# Mutating a helical minibinder against SpoVG

The target is a putative septation protein SpoVG from an Acidobacteriota bacterium, and the binder is an 83-residue miniprotein with three helices. All structures and binding effects described here are computed, and only experiments could confirm them.

Target sequence: MEITDVKVIPVEDEKLKAFVSIVFDQCFVVTDIKVIHGPKGLFVSMPSKKRKDGTFKDIAHPLNNQMRQYLEEKVLTVYRQQVAGQAPTPAAPPGGAAPSGSPQGSGGGAGPSSGPEQAPSS

Starting design: SNAFGMSPEEVRDLAESIRNMMSELIRIMRKGRPSARLIRRIIDFMRDNIRMTGLERELRRDFREFRRIARRFIREAEAREAQ

Predicted structure:
């Protein structure tokens, strides 16, 4: 199962950074995905629905950490490109100042999307 | 096609979710007063989402209203940018 399109619209808000739609294998779409600026940095919030009993349930979600990380990486890559312009390594900055694999979680240990507030309600 | 095989309740829930997205975008556009260019991208993003879900008929009136409001924000933004 492969992400074949990611549509992102960045918005000007302090916490809600973007709305996202994802297409898998050119034949399955998930909409109303959000990029949220949480206390531990940016994370991807899956769409949810308020049930009749007042609780929230995700309409779609990854079933394992590998898929979750794949989805987040794809979404955040596109988000950053749209906010910063074009390709991640243009000739302007010196060859990406940070070494690979430590953009923001290197000192923390807390995952960007595994915070206690998974639902966008707060 | 995505309306094909969905129950009437599933179609209604998806349409409500997209309506809520439009309402939230209007609130953000009113508060943040984005550039005319960004507002045009927001309109295109919403059109694409409605098209991808196959809910063009169900959301036609809602999207027309969304576009009308967003175009008012475009006129306001263009006036600011002309200064």

The binder lays its first two helices across the target's β-strands and neighbouring loops. From helix 1, Met21, Glu24 and Leu25 gather around target Phe19, while Ile28 rests on target Val11. Ser17 hydrogen-bonds to target Asp32, and Asp13 and Glu24 form salt bridges with target Lys49 and Lys34, respectively.

From helix 2, Phe45 spreads over target Lys7, Val8, Ile9, Phe19 and Val20. Arg41 and Ile42 also meet target Ile9, Asn49 hydrogen-bonds to target Ser21, and Met52 lies against target Lys7 and Val29. Each new design is compared with the reference, the best design up to that point, which at first is the starting design.

## 1. M52F

Predicted binding is reduced by M52F. In the reference, the flexible Met52 of helix 2 fits against target Lys7 and Val29. Phenylalanine is also hydrophobic, but its rigid ring may be harder to accommodate there. The variant cannot be placed reliably on the target, so this remains an inference, and Met52 stays.

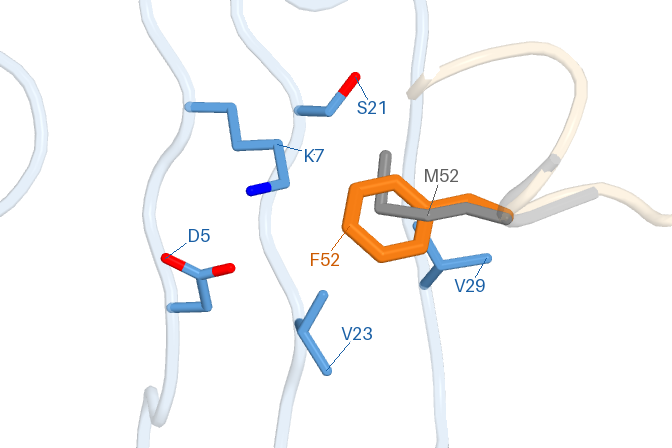
M52F, laid onto the earlier design's pose near target Lys7, Ser21, Val23 and Val29, with the old side chain gray, the new one orange and target residues blue. These views use one predicted model apiece and draw its polar contacts as dashes; the text goes by what most predictions agree on, which may be fewer bonds.

## 2. M21L + L38V + T53S

With M21L + L38V + T53S, the design ranks far worse and has no dependable binding pose. Binder Met21 had touched target Phe19 and Asp32, Leu38 had leaned on target Glu12, and Thr53 had grazed target Thr31. All three replacements shorten or trim a side chain and could loosen the fit, but their effects cannot be separated. None is kept.

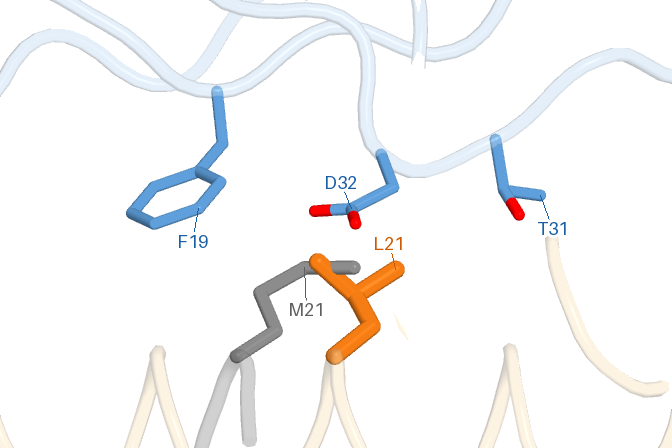
M21L beside target Phe19, Thr31 and Asp32.

## 3. S17Q + P34E + R71Y

The combination S17Q + P34E + R71Y improves predicted binding. Where Ser17 in helix 1 hydrogen-bonded to target Asp32, the longer Gln17 rests against that residue and bonds to target Thr31, including its backbone. In the binder's loop between helices 1 and 2, Pro34 only brushed target Glu12. Glu34 lies against target Val11 and Glu12 and hydrogen-bonds to the Glu12 backbone, although this brings two negative charges close together. Position 71, in helix 3, has no lasting target contact before or after.

Elsewhere, binder Ile28 gains contact with target Phe19 as Met21 loses it, and binder Asp13 no longer presses against target Lys49. The new backbone hydrogen bonds are a plausible source of the gain, but no single mutation can be credited. All three enter the reference.

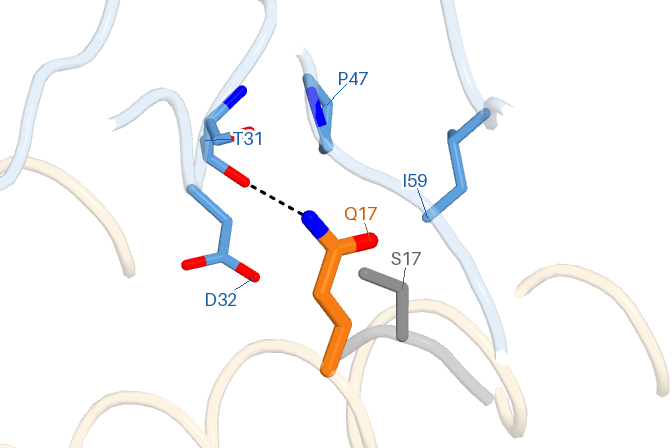
S17Q with target Thr31, Asp32, Pro47 and Ile59.

## 4. L25F + R41M + N49D

The design carrying L25F + R41M + N49D is a poorer predicted binder. Binder Phe25 reaches target Ile9 and Val11 as well as the Phe19 that leucine touched. Met41 keeps arginine's contact with target Ile9 but loses its hydrogen bond to target Gln82. Asp49 retains the bond to target Ser21 and also touches and bonds to Thr31.

The pose shifts: binder Met21 regains target Phe19, while Ile28, Phe45 and Asp48 lose contact with target Phe19, Val8 and Lys7, respectively. New contacts at the mutated positions can thus come with losses elsewhere. The responsible mutation is unclear, and the reference is unchanged.

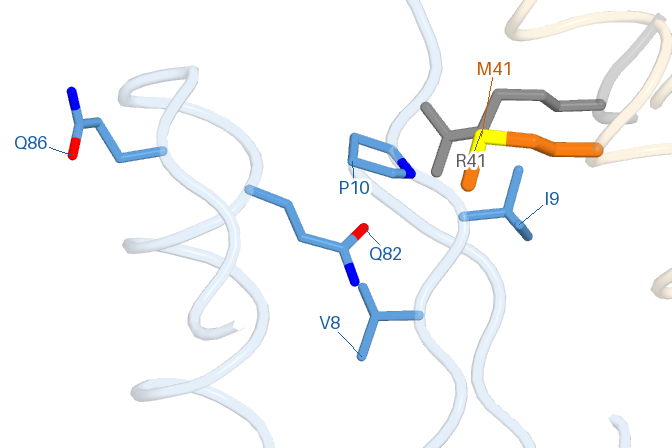
R41M near target Val8, Ile9, Pro10, Gln82 and Gln86.

## 5. K31R + R40F + R41Y

Predicted affinity decreases sharply with K31R + R40F + R41Y, and the model settles on no convincing complex. In the reference, binder Lys31 forms a salt bridge with target Asp13, Arg40 has no persistent target contact, and Arg41 meets target Ile9 and Gln82. Trading two arginines for aromatic rings changes both the charge and the shape of helix 2, which may matter, though no mutation is isolated. The set is dropped.

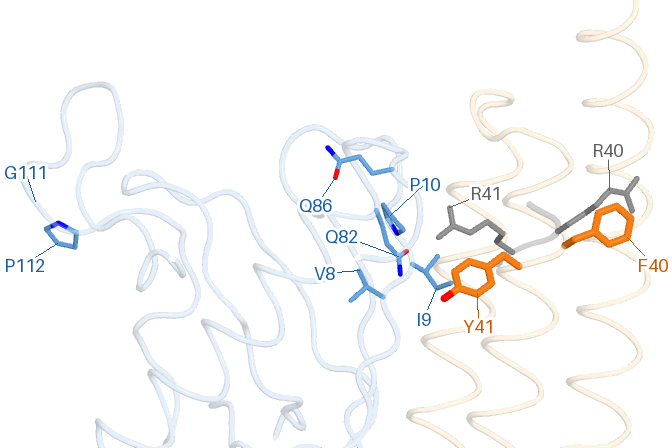
R41Y and R40F, with target residues including Ile9, Pro10, Gln82 and Gln86.

## 6. Q17Y

Q17Y alone greatly reduces predicted binding. Binder Gln17 uses a slim, flexible side chain to hydrogen-bond to target Thr31 while lying against Asp32. Tyrosine probably cannot put its hydroxyl where the amide sat, and its ring needs more room than either serine or glutamine. No reliable pose is available to check this, and Gln17 is retained.

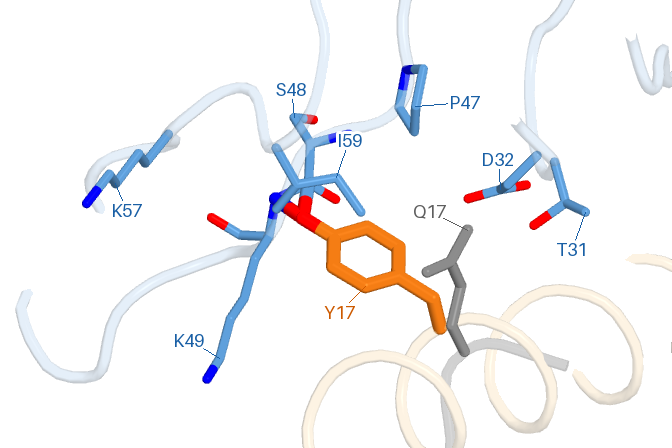
Q17Y among target Thr31, Asp32, Pro47, Lys49 and Ile59.

## 7. F45A

The F45A design ranks far below the reference, without a credible placement on the target. Binder Phe45 covers the strand surface formed by target Lys7, Val8, Ile9, Phe19 and Val20. Alanine's methyl group cannot span that patch, so the mutation probably leaves a gap in the middle of the interface. Phe45 stays.

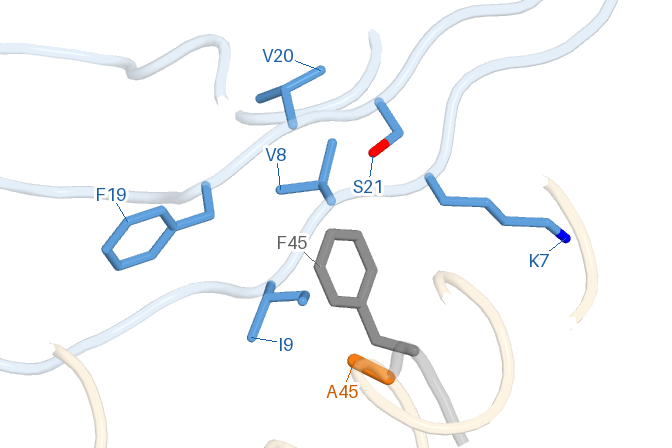
F45A over target Lys7, Val8, Ile9, Phe19, Val20 and Ser21.

## 8. R67K

Predicted binding is essentially unchanged by R67K. This helix 3 position keeps its positive charge, and neither side chain engages the target consistently. Binder Met21 and Glu24 pick up contacts with target Phe19 and Leu16, respectively, but these distant differences bring no clear benefit. The mutation is not adopted.

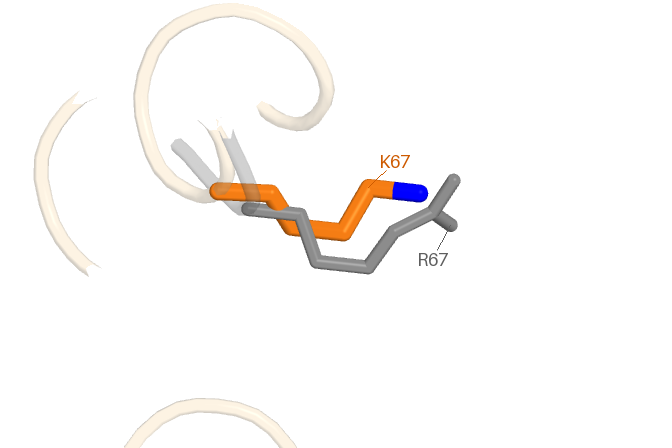
R67K, with no target residue close enough to be drawn.

## 9. N49D

On its own, N49D gives a better predicted binder. Binder Asn49 hydrogen-bonds to target Ser21, whereas Asp49 bonds to both Ser21 and Thr31. A carboxylate of nearly the same size as the amide seems well suited to accepting bonds from two neighbouring hydroxyl groups. Binder Met21 and Glu24 also gain contact with target Phe19 and Leu16, respectively, while Ile28 loses Phe19.

N49D joins the reference. It was also present in design 4, which suggests that the loss there came from L25F, R41M or the combination.

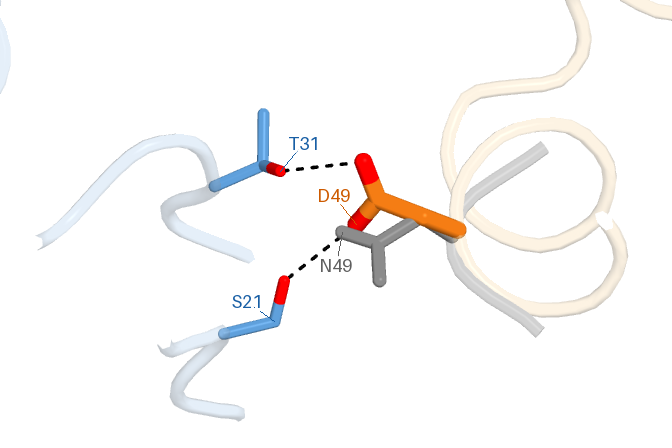
N49D next to target Ser21 and Thr31.

## 10. R33K

With R33K, the design ranks about level with the reference. Arg33, in the binder's loop, lies along target Glu12 and forms a salt bridge with Glu14. The shorter Lys33 loses the bridge and only skims Glu12. That ion pair may contribute little, as is common for charges exposed to water. Arg33 remains.

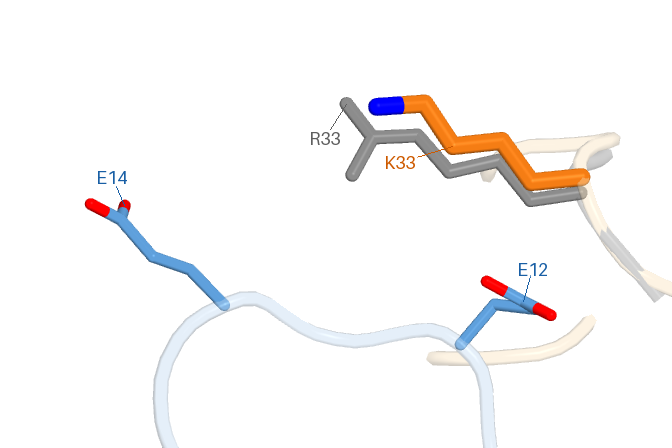
R33K near target Glu12 and Glu14.

## 11. L25I

L25I makes no appreciable difference to predicted affinity. Both leucine and isoleucine at this helix 1 position rest against target Phe19. The site appears to accept an aliphatic side chain of this size with either branching pattern, and the reference keeps Leu25.

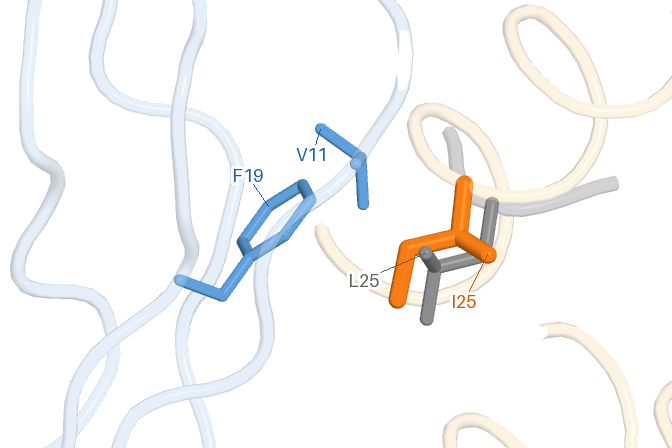
L25I beside target Val11 and Phe19.

## 12. I42V

Predicted affinity decreases with I42V. Binder Val42 still touches target Ile9, but with one carbon fewer than isoleucine it may fill the space less snugly. Farther away, binder Gln17 exchanges its bond to the target Thr31 backbone for one to Asp32, and binder Asp13 settles against target Lys49. These contacts do not establish the cause of the loss. Ile42 is kept.

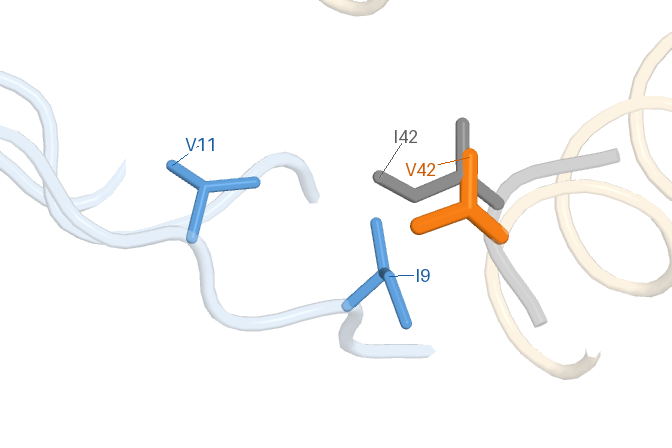
I42V with target Ile9 and Val11.

## 13. I28Y

I28Y yields a much poorer predicted binder. Binder Ile28 makes a compact hydrophobic contact with target Val11. Tyr28 gives this up and lies against target Asp13 and Leu16, while binder Glu24 loses its own contact with Leu16. The ring seems too large for the original site, and its new partners apparently do not compensate. The reference retains Ile28.

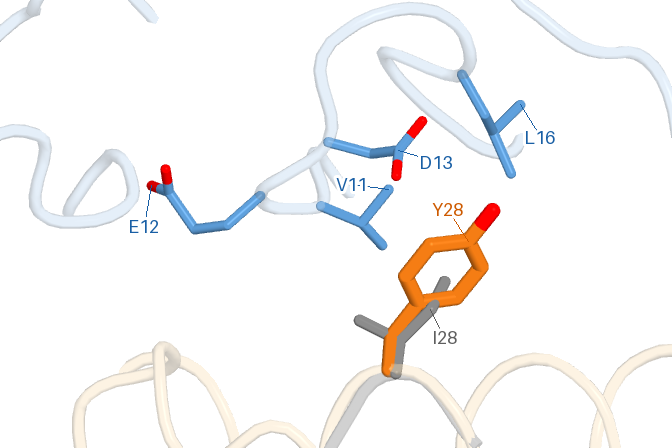
I28Y, with the old binder laid onto the new pose, near target Val11, Glu12, Asp13 and Leu16.

## 14. M21H + R41S + D49L

Together, M21H + R41S + D49L strongly reduce predicted binding and leave the pose uncertain. Histidine replaces the binder methionine that touches target Phe19 and Asp32. Serine is probably too short to follow Arg41 to target Ile9 and Gln82, and the leucine side chain cannot make Asp49's hydrogen bonds to target Ser21 and Thr31. Any of these could contribute, and all are discarded.

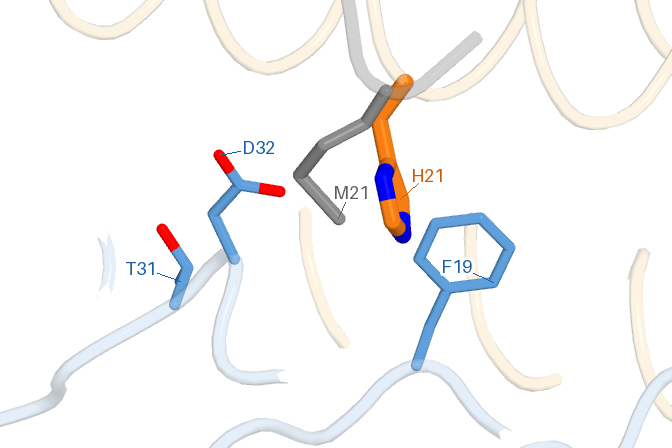
M21H, one of this design's mutations, near target Phe19, Thr31 and Asp32.

## 15. F45I

Predicted binding falls steeply with F45I, and no trustworthy pose emerges. Isoleucine preserves more hydrophobic bulk at binder position 45 than alanine does, but it is branched and shorter than phenylalanine. It probably cannot cover the patch from target Lys7 across to Phe19 as a flat ring can. Phe45 is retained.

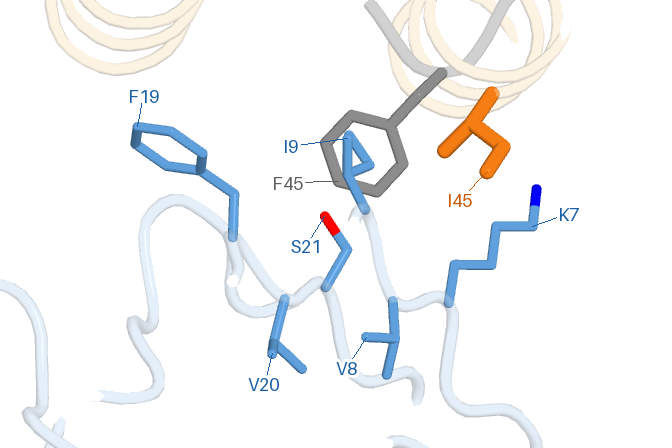
F45I facing target Lys7, Val8, Ile9, Phe19, Val20 and Ser21.

## 16. M21H

As a single mutation, M21H ranks far worse, again with no well-defined complex. Binder Met21 extends a flexible, nonpolar chain between target Phe19 and Asp32, and a rigid, polar imidazole appears to be a poor substitute. This mutation could by itself account for the result of design 14, so the effects of R41S and D49L remain unknown. Met21 stays.

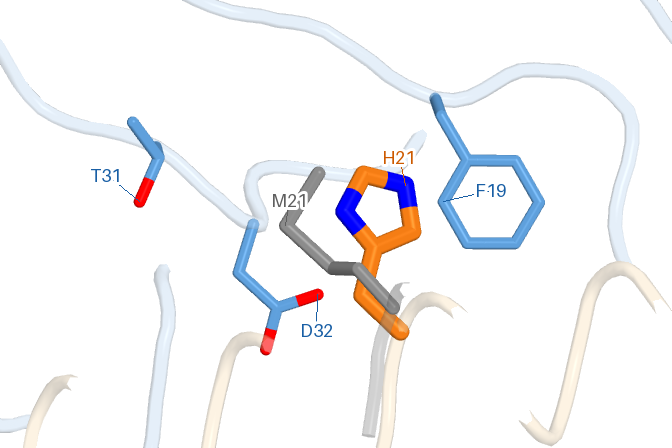
M21H with target Phe19, Thr31 and Asp32.

## 17. F45M

The F45M design is a far poorer predicted binder and cannot be positioned with confidence. Methionine is long and hydrophobic, but it lacks the broad face that binder Phe45 presents to target Ile9, Phe19 and their neighbours. Taken with alanine and isoleucine, this suggests that the patch needs the size and shape of the ring as well as its hydrophobicity. The reference is unchanged.

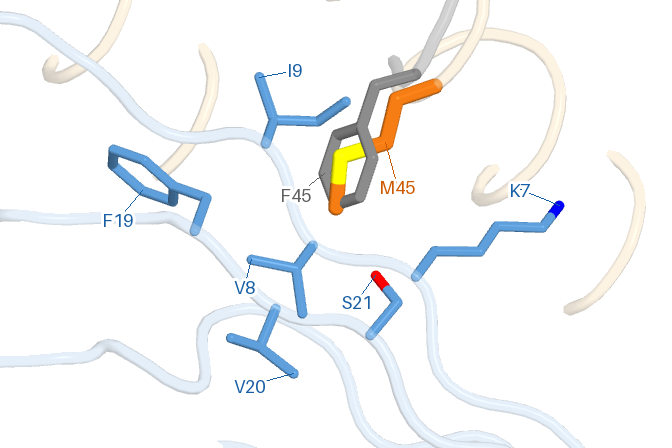
F45M above target Lys7, Val8, Ile9, Phe19, Val20 and Ser21.

## 18. F4G + D49T + A79E

F4G + D49T + A79E lowers predicted affinity greatly. Binder Thr49 keeps the hydrogen bond to target Ser21, but only touches Thr31, to which aspartate had bonded. Positions 4, near the binder's N-terminus, and 79, in helix 3, have no sustained target contact in either design. The lost bond may contribute, but effects on the binder's own fold cannot be excluded, and the contacts do not explain so large a drop. None of the three is carried forward.

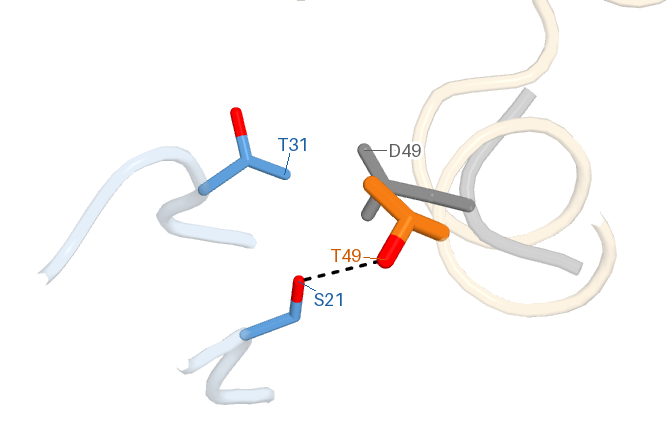
D49T beside target Ser21 and Thr31.

## 19. L38R

Predicted binding is improved by L38R. In the current reference, Leu38 of helix 2 makes only glancing contact with target Ile9 and Pro10. Arg38 lies against both and hydrogen-bonds to the Pro10 backbone. Its long aliphatic stem and terminal hydrogen-bond donors probably suit a site that offers nonpolar surface beside an accessible carbonyl. The mutation is kept.

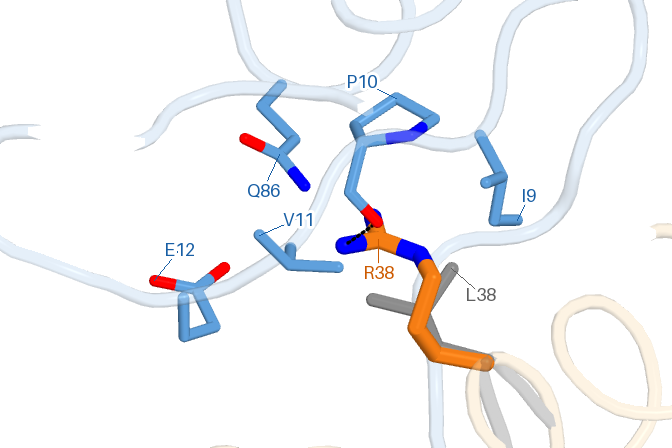
L38R, with the old binder laid onto the new pose, near target Ile9, Pro10, Val11, Glu12 and Gln86.

## What the target favors

The best design is design 19, which carries S17Q + P34E + L38R + N49D + R71Y. It ranks far better than the starting design, and its interface is predicted with confidence.

Final design: SNAFGMSPEEVRDLAEQIRNMMSELIRIMRKGRESARRIRRIIDFMRDDIRMTGLERELRRDFREFRRIAYRFIREAEAREAQ

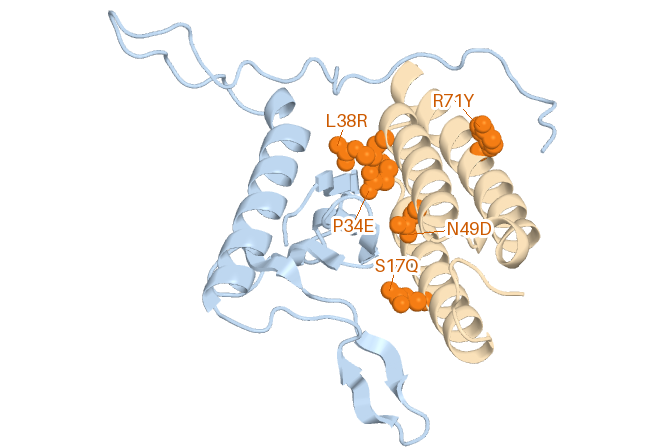
The whole final complex, with the target pale blue, the binder pale orange and the side chains that differ from the start as orange spheres.

The predictions favor a closely fitted hydrophobic centre over target Ile9, Val11 and Phe19. Binder position 45 is best served by phenylalanine, with flexible methionines at 21 and 52 and isoleucines at 28 and 42. Position 25 accepts leucine or isoleucine.

Around that centre, they favor polar side chains that reach the target's hydroxyl groups and backbone: Asp49 for target Ser21 and Thr31, and Arg38 for the Pro10 backbone. Binder Gln17 and Glu34 bond to the backbone of target Thr31 and Glu12, although their benefit is seen only jointly, alongside R71Y. Every design that replaces binder Arg41 ranks worse, but each carries other mutations too. Lysine can stand in for arginine at binder positions 33 and 67 with little predicted effect.

The changes to avoid, according to these predictions, are smaller or non-aromatic side chains at binder position 45, shortening Ile42, and introducing rings such as tyrosine at 17 or 28, histidine at 21 and phenylalanine at 52.